The target was peptidyl-prolyl cis-trans isomerase.

Target sequence: MRSFITLLCSLTALTFSACQSSSQSTKSAAEPKESSSQVEAPIVTDIDIALYTSAGVIEAKLYASKTPVTVANFLNLAQRGYYNGLRFHRVIPDFMIQGGDPYGTGAGGPGYRFEDEFHPALRHNRAGIFSMANAGPGTNGSQFFITHKATSWLDQRHSVFGEVTKGQSVVNKIRQGATIERIEILDSTDALFAQQARRIAAWNRVLVANGY

Starting binder sequence: QTEQEKIKEFILKNLDEDVAEFKKDLKDLKKINISKEEILSGVSSFFTMGLDEELQEIFKEKYKDAIEEVYKDQ

Predicted structure:
Amino acid sequence: MRSFITLLCSLTALTFSACQSSSQSTKSAAEPKESSSQVEAPIVTDIDIALYTSAGVIEAKLYASKTPVTVANFLNLAQRGYYNGLRFHRVIPDFMIQGGDPYGTGAGGPGYRFEDEFHPALRHNRAGIFSMANAGPGTNGSQFFITHKATSWLDQRHSVFGEVTKGQSVVNKIRQGATIERIEILDSTDALFAQQARRIAAWNRVLVANGY
Amino acid sequence: QTEQEKIKEFILKNLDEDVAEFKKDLKDLKKINISKEEILSGVSSFFTMGLDEELQEIFKEKYKDAIEEVYKDQ
């Protein structure tokens, strides 16, 4: 099945050339900016989402301030509709629910892989942890899981990137075959996507080539 | 019985059904020209949950056998 989705994210980025005070008599005038070039990078803050499933709504906070690469990947896939209609293909009682595979088998992904992103403050220490599924070190793609309870043996093996803020009862009700209907991003992604722009551009080339 | 042992028992109990569902999905993937190599590259992700090396090998072999069976004409 081919899906031709060309989604152009219009990022309005203000780019500043350093103001240079020089007496140059050239054929064309530069566009100088008089103000100091001390534009500070936007602060990346955590980003809330609503995950709409066939069993109800799960609200979560994604830790963009701590795991920006992982959160940027997830939100870029979400905004492109990549997760829409995908199922939770692996549900293990009293452990976790896993989804985000376009094949629905556990063997698929977005056509690219990226490095693990571990943060010392982020552990599998409770119910409702969002974490990346993988096939070993550095093999993150699109598959993720949400915990039913603490799964501390996964620490330093799976990248924690968020937590449920409302709807753990929905997580606990989800059975194999339940679907992600859509993901709503409740905060601005501008700072995060600007920070991760090169990665997102590379990922989007792969996604477009694969019909996303 | 530990939490991990309960999880292992559930996984083993459901292994044959999970492999059968996997084969069914593979047949659909084959129809849309998803290659054997792409499927094989992802099979180990089922088992990286850190539960048990022996369990991981059992799953890996079962799922590889299923892939080879569905793709045997290639």

Every structure and binding outcome here came from computational prediction, and none was measured in an experiment.

## Step 1: Positions 42 and 49

We began with Gly42Ala/Met49Val in the binder. Gly42, in helix 2, only grazed target Gly106, Ala107 and Arg113. Met49, in the following loop, lay against target Phe95, Met96, Phe145 and Leu154.

With these substitutions, the target was predicted to find the binder a far looser partner, and we kept the starting design. No reliable bound structure emerged. Shortening the methionine while enlarging the glycine may have spoiled the fit in this particular sequence, but we could not separate the two effects.

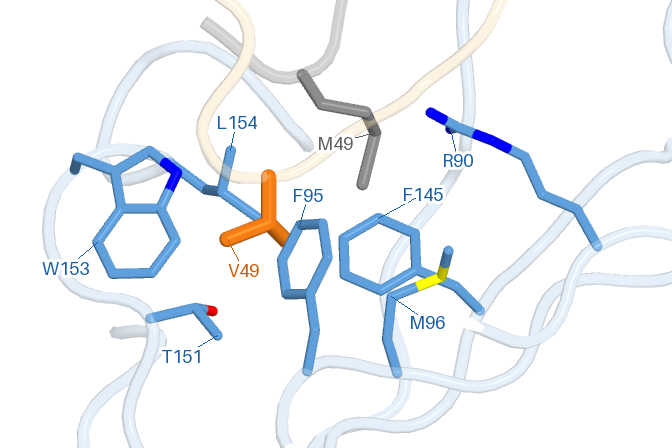
Met49Val is overlaid on the earlier pose near target Phe95, Met96, Phe145 and Leu154, with the old side chain gray, the new one orange and target residues blue. Each close-up shows one of several predicted models, with close polar atoms joined by dashes; the text counts only contacts that most of the models share.

## Step 2: Positions 3, 10, 21 and 47

Next came Glu3Asp/Phe10Tyr/Glu21Asn/Phe47Ala. In helix 1, Glu3 formed a salt bridge with target Lys149, and Phe10 rested on target Ile92 and Pro93. Neither Glu21 nor the loop's Phe47 had a lasting contact with the target.

The predicted verdict for binding was improvement, and this variant became the parent sequence. Asp3 kept the salt bridge and added packing against target Trp153, while Tyr10 preserved the ring's contacts. Asn21 and Ala47 made no consistent contacts. Binder Met49 traded target Phe95 for His158, and binder Gly50 lost its backbone hydrogen bond to target Arg157. The shorter acid may have seated helix 1 more snugly, although any of the four could have contributed.

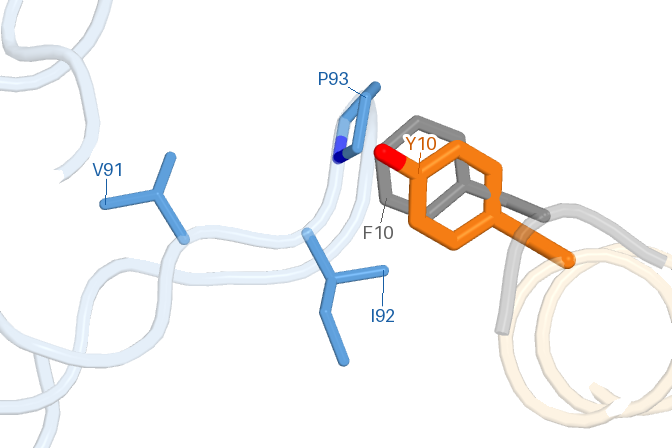
Phe10Tyr is shown beside target Val91, Ile92 and Pro93.

## Step 3: Positions 3 and 4

We then looked at Asp3Gln/Gln4Trp. Both original residues leaned on target Trp153, and Asp3 also paired with target Lys149.

The modelled interaction suffered, so the parent sequence stayed. Gln3 merely brushed the lysine, and Trp4 met the same tryptophan that glutamine had. Farther away, binder Met49 exchanged target Leu154 for Ala133. The likely cost was giving up a charge pair for a large ring that found no new partner.

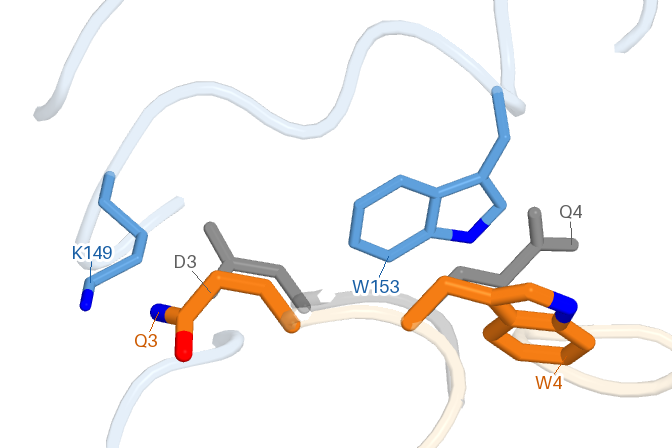
Asp3Gln/Gln4Trp is shown with target Lys149 and Trp153.

## Step 4: Positions 3, 10, 22 and 44

Here the substitutions were Asp3Ser/Tyr10His/Phe22Ile/Ser44Arg. Asp3 held target Lys149 and Trp153, Tyr10 covered target Ile92 and Pro93, and Phe22 touched target Thr105. Ser44, in helix 2, hydrogen-bonded to target Arg113 and sat against Ala135.

The target was expected to hold this variant much more loosely, and we set it aside. Without a dependable pose, we could only reason from chemistry. Serine could not form the salt bridge, histidine offered a smaller and more polar ring, and the new arginine may have been repelled by target Arg113.

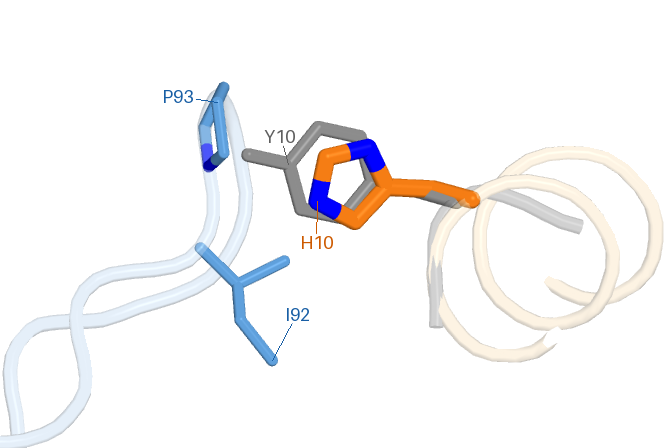
Tyr10His is overlaid on the earlier pose beside target Ile92 and Pro93.

## Step 5: Positions 10, 38, 39 and 60

This step introduced Tyr10Met/Glu38Tyr/Ile39Val/Lys60Gly. Tyr10 lay on target Ile92 and Pro93. Glu38 and Ile39, in helix 2, both pressed against target Tyr103, with Glu38 also hydrogen-bonding to it. Lys60, in helix 3, just reached target Ala135.

The computed verdict was severe impairment, and the parent sequence stood. Again, no convincing complex formed in the model. Both helix 2 contacts with target Tyr103 had been altered, helix 1 had lost a ring, and glycine may have destabilized helix 3. Any of these could have mattered.

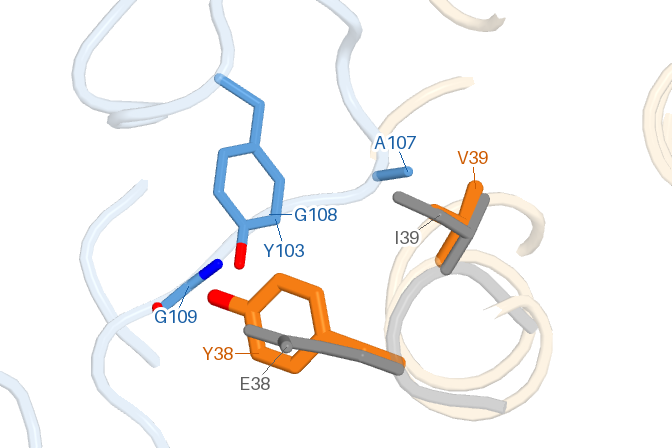
Glu38Tyr/Ile39Val is overlaid on the earlier pose near target Tyr103 and Ala107.

## Step 6: Positions 7, 39 and 45

We moved on to Ile7Val/Ile39Met/Ser45Asn. Ile7, in helix 1, packed against target Phe95 and Trp153, and Ile39 against target Tyr103. Ser45, in helix 2, skimmed several target residues, including Gly106, Arg113 and Asn134.

The predicted interaction benefited, and we carried all three forward. Val7 retained both aromatic partners, while Met39 only grazed target Ala107. Asn45 hydrogen-bonded to target Arg113 and the backbone of Ala107, and binder Ala47 settled against target Ala133. The longer amide plausibly reached polar groups that serine had only approached, though it was not tested alone.

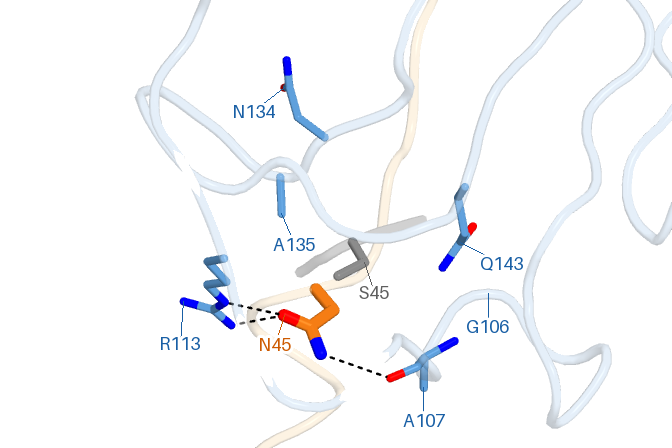
Ser45Asn is shown among target Gly106, Ala107, Arg113 and Asn134.

## Step 7: Positions 42 and 46

The next pair was Gly42Ala/Phe46Tyr. Gly42 lightly touched target Ala107, and Phe46, in the loop, lay across target Gly106 and Ala107.

The target was predicted to find this a looser partner, so neither substitution was kept. Yet Ala42 now packed against target Ala107, and Tyr46 held both of the ring's contacts. The contacts did not explain the decline.

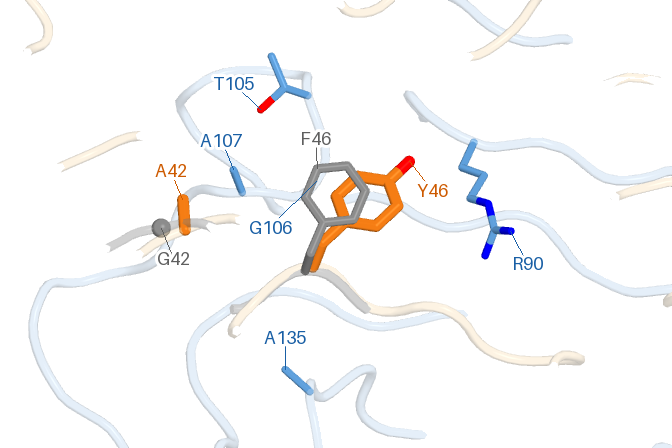
Gly42Ala/Phe46Tyr is shown beside target Thr105, Gly106 and Ala107.

## Step 8: Positions 38, 42 and 46

Then we had Glu38Lys/Gly42Trp/Phe46Thr. Glu38 hydrogen-bonded to target Tyr103, Gly42 skirted target Ala107, and Phe46 covered target Gly106 and Ala107.

For predicted binding, the verdict was a large impairment, leaving the parent sequence unchanged. Trp42 leaned on target Ala107, but Lys38 and Thr46 made only glancing contacts. Binder Ser44 lost its hydrogen bond to target Arg113, binder Asn45 lost its bond to the Ala107 backbone, and binder Ala47 left target Ala133. Perhaps the tryptophan propped this region away from a surface that threonine was too small to cover.

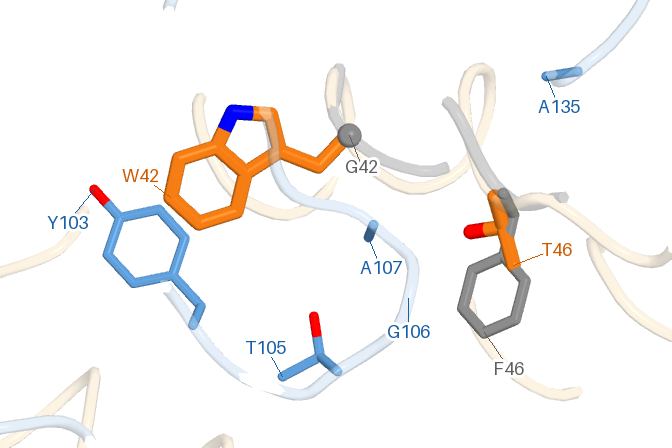
Gly42Trp/Phe46Thr is shown near target Tyr103, Gly106, Ala107 and Ala135.

## Step 9: Positions 22, 49 and 60

This variant carried Phe22Ala/Met49Asn/Lys60Arg. Phe22 rested on target Thr105, Met49 sat among target Phe95, Met96 and Phe145, and Lys60 scarcely met target Ala135.

The computed interaction suffered, and we stayed with the parent sequence. Asn49 hydrogen-bonded to target Gln98 but kept only Phe145 of its hydrophobic partners. Arg60 bonded to the backbone of target Ala135, Ala22 made no stable contact, and binder Ile34 came off target Tyr103. Burying an amide means stripping away its water, and the new hydrogen bonds probably did not repay that cost and the lost packing.

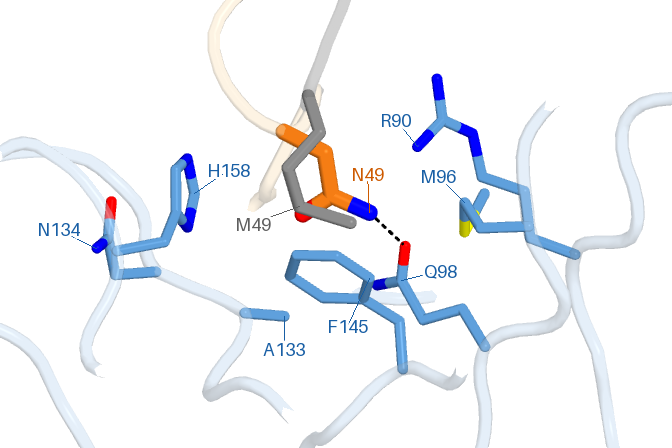
Met49Asn is shown with target Met96, Gln98, Ala133 and Phe145.

## Step 10: Positions 22 and 49

We turned to Phe22Thr/Met49Val. As before, Phe22 touched target Thr105, and Met49 occupied the pocket of target Phe95, Met96 and Phe145.

The target was predicted to find this binder a tighter partner, and it became the parent sequence. Val49 kept those pocket contacts and added target Gln98 and Ala133. The backbone of binder Ala47 hydrogen-bonded to target Gln98 and Gly106, and the residue also packed against target Gln143. In exchange, Thr22 and binder Asp25 lost their packing on target Thr105, binder Ser44 its bond to target Arg113, and binder Asn45 its bond to target Ala107.

A compact hydrophobic side chain may have let the loop sit closer. The same valine had fared badly in step 1, so its effect apparently depended on the surrounding sequence.

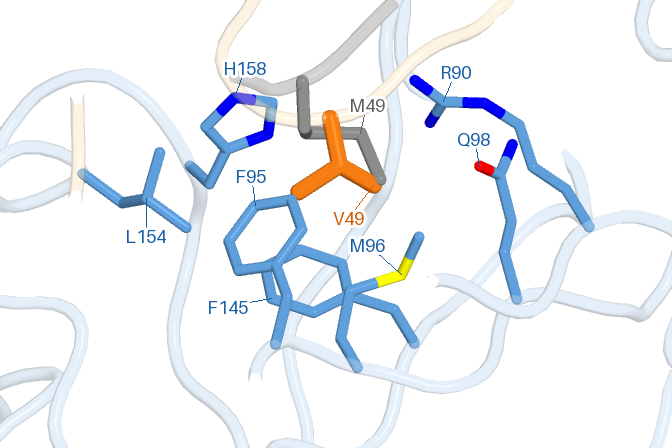
Met49Val is shown among target Phe95, Met96, Gln98 and Phe145.

## Step 11: Positions 10, 11 and 47

Next was Tyr10Ile/Ile11Lys/Ala47Asn. Tyr10 and Ile11 shared target Ile92, with Tyr10 also on Pro93. Ala47 made its backbone hydrogen bonds while nestling against target Ala133, Asn134 and Gln143.

The modelled verdict was a steep impairment, and we discarded the variant. It had no trustworthy pose to inspect. Asparagine may have crowded the space around position 47, or losing the ring and adding a charge may have unsettled the patch on target Ile92.

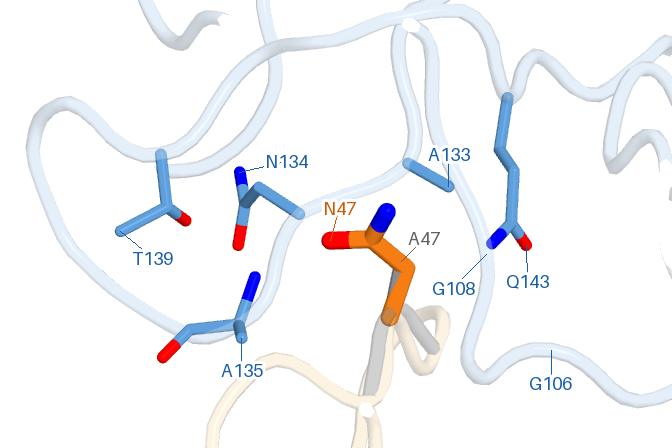
Ala47Asn is overlaid on the earlier pose near target Gly106, Ala133, Asn134 and Gln143.

## Step 12: Positions 25 and 46

We then examined Asp25Ala/Phe46Tyr. Asp25, in helix 1, formed a salt bridge with target Arg87, and Phe46 lay on target Gly106 and Ala107.

The predicted interaction benefited, and both substitutions entered the parent sequence. Ala25 only brushed target Tyr103, Gly104 and Thr105, while its neighbor Leu26 gained packing against Thr105. Tyr46 stayed on target Gly106, and binder Ala47 lost target Gln143. The salt bridge was evidently dispensable here, and helix-friendly alanine may have helped helix 1 settle. Since Tyr46 had also appeared in the decline at step 7, its own contribution was unclear.

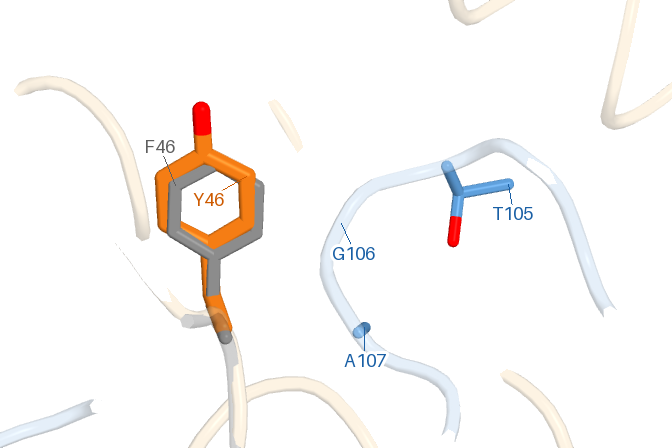
Phe46Tyr is shown beside target Thr105, Gly106 and Ala107.

## Step 13: Positions 22, 26, 38 and 51

This step combined Thr22Ser/Leu26Pro/Glu38Leu/Leu51Val. Thr22 grazed target Thr105, and Leu26 packed against it. Glu38 hydrogen-bonded to target Tyr103, and the loop's Leu51 lightly touched target Arg90.

The target was expected to find this a much looser partner, so we retained the parent sequence. Leu38 had no lasting contact, and Ser22, Pro26 and Val51 made only faint ones. Binder Ala25 gained packing on target Thr105, as did binder Tyr46 on target Ala107. Proline probably distorted helix 1, and leucine could not replace the glutamate's hydrogen bond.

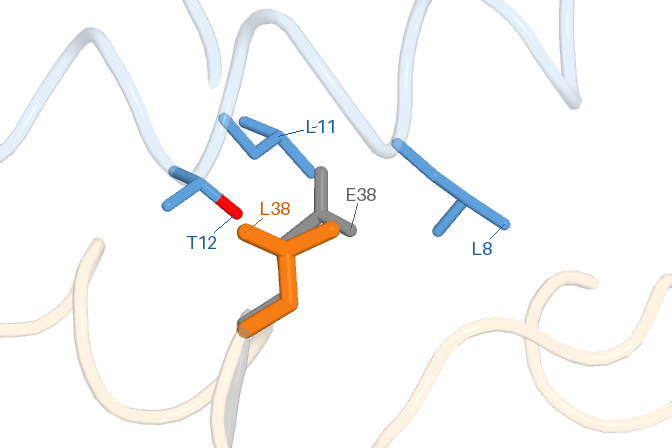
Glu38Leu is shown with the old binder overlaid on the new pose, along with target Leu8, Leu11 and Thr12.

## Step 14: Positions 4, 11, 42 and 48

Here we had Gln4Glu/Ile11Thr/Gly42Ala/Thr48Gly. Gln4 leaned on target Trp153 and Ile11 on target Ile92, while Gly42 skimmed target Ala107. Thr48, in the loop, shared a backbone hydrogen bond with target Asn134.

The computed verdict was improvement, and this became the parent sequence. Glu4 stayed on the tryptophan, but Thr11, Ala42 and Gly48 touched the target only lightly, and the backbone bond disappeared. The contacts offered no clear explanation. Glycine may have relaxed the loop, or alanine may have steadied helix 2.

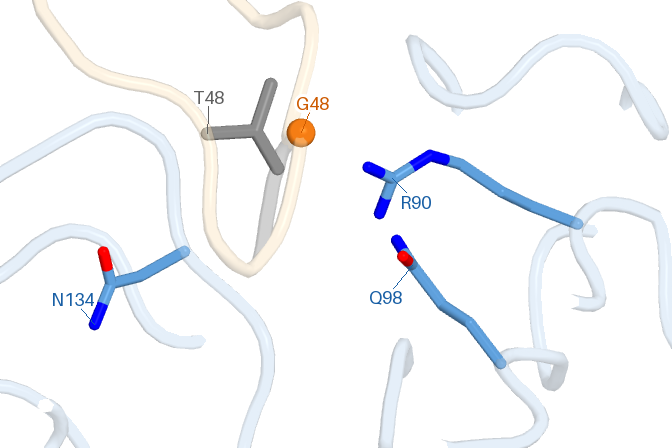
Thr48Gly is shown near target Arg90, Gln98 and Asn134.

## Step 15: Positions 32 and 63

The substitutions here were Ile32Lys/Tyr63Lys. Ile32, in helix 1, just touched target Met1. Tyr63, in helix 3, hydrogen-bonded to target Thr105 and packed against Thr105 and Ala107.

The predicted interaction was essentially unaffected, and the parent sequence remained. Lys32 made no consistent contact, Lys63 hydrogen-bonded to the backbone of target Thr105, and binder Ala42 gained packing on target Tyr103. These contacts may have offset the loss of the ring.

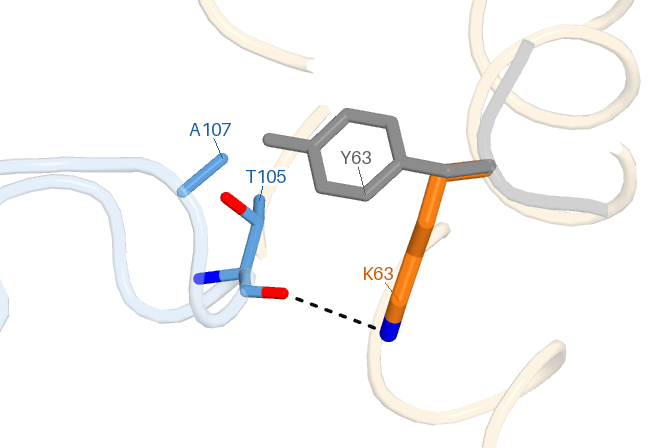
Tyr63Lys is shown beside target Thr105 and Ala107.

## What the predictions favored

The best design came from step 14 and carried the substitutions of steps 2, 6, 10, 12 and 14. Its interface was modelled with confidence, and its predicted binding was far better than that of the starting design.

Final binder sequence: QTDEEKVKEYTLKNLDEDVANTKKALKDLKKINISKEEMLSAVSNYAGVGLDEELQEIFKEKYKDAIEEVYKDQ

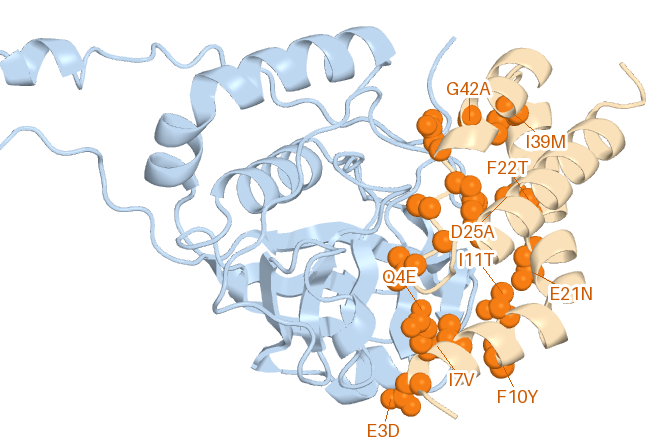
The final complex is shown with the target pale blue, the binder pale orange and the side chains that differ from the start as orange spheres.

So what did this target want? In the binder's loop, the predictions favored a compact hydrophobic Val49 among target Phe95, Met96 and Phe145, with its backbone bonded to target Arg90. They also favored a small Ala47, whose backbone bonded to target Gln98 and Gly106, and an aromatic ring at position 46 over that glycine.

On helix 1, they favored an acid at position 3 for target Lys149, a hydrophobic residue at 7 for target Phe95 and Trp153, and a tyrosine or phenylalanine ring at 10 for target Ile92 and Pro93. Binder Leu26 and Tyr63 covered target Thr105, and binder Leu29 and Met39 met target Tyr103. Helix 2 supplied hydrogen bonds from Glu38 to target Tyr103 and from Asn45 to target Arg113.

The predictions argued against removing the acids at binder positions 3 and 38 or the rings at 10 and 46. They also disfavored asparagine at 47 or 49, tryptophan at 42 and proline within helix 1. All of these came bundled with other substitutions, so each remained an inference. Gly42Ala, Phe46Tyr and Met49Val each appeared in both gains and declines, so a substitution was best judged within the sequence that carried it.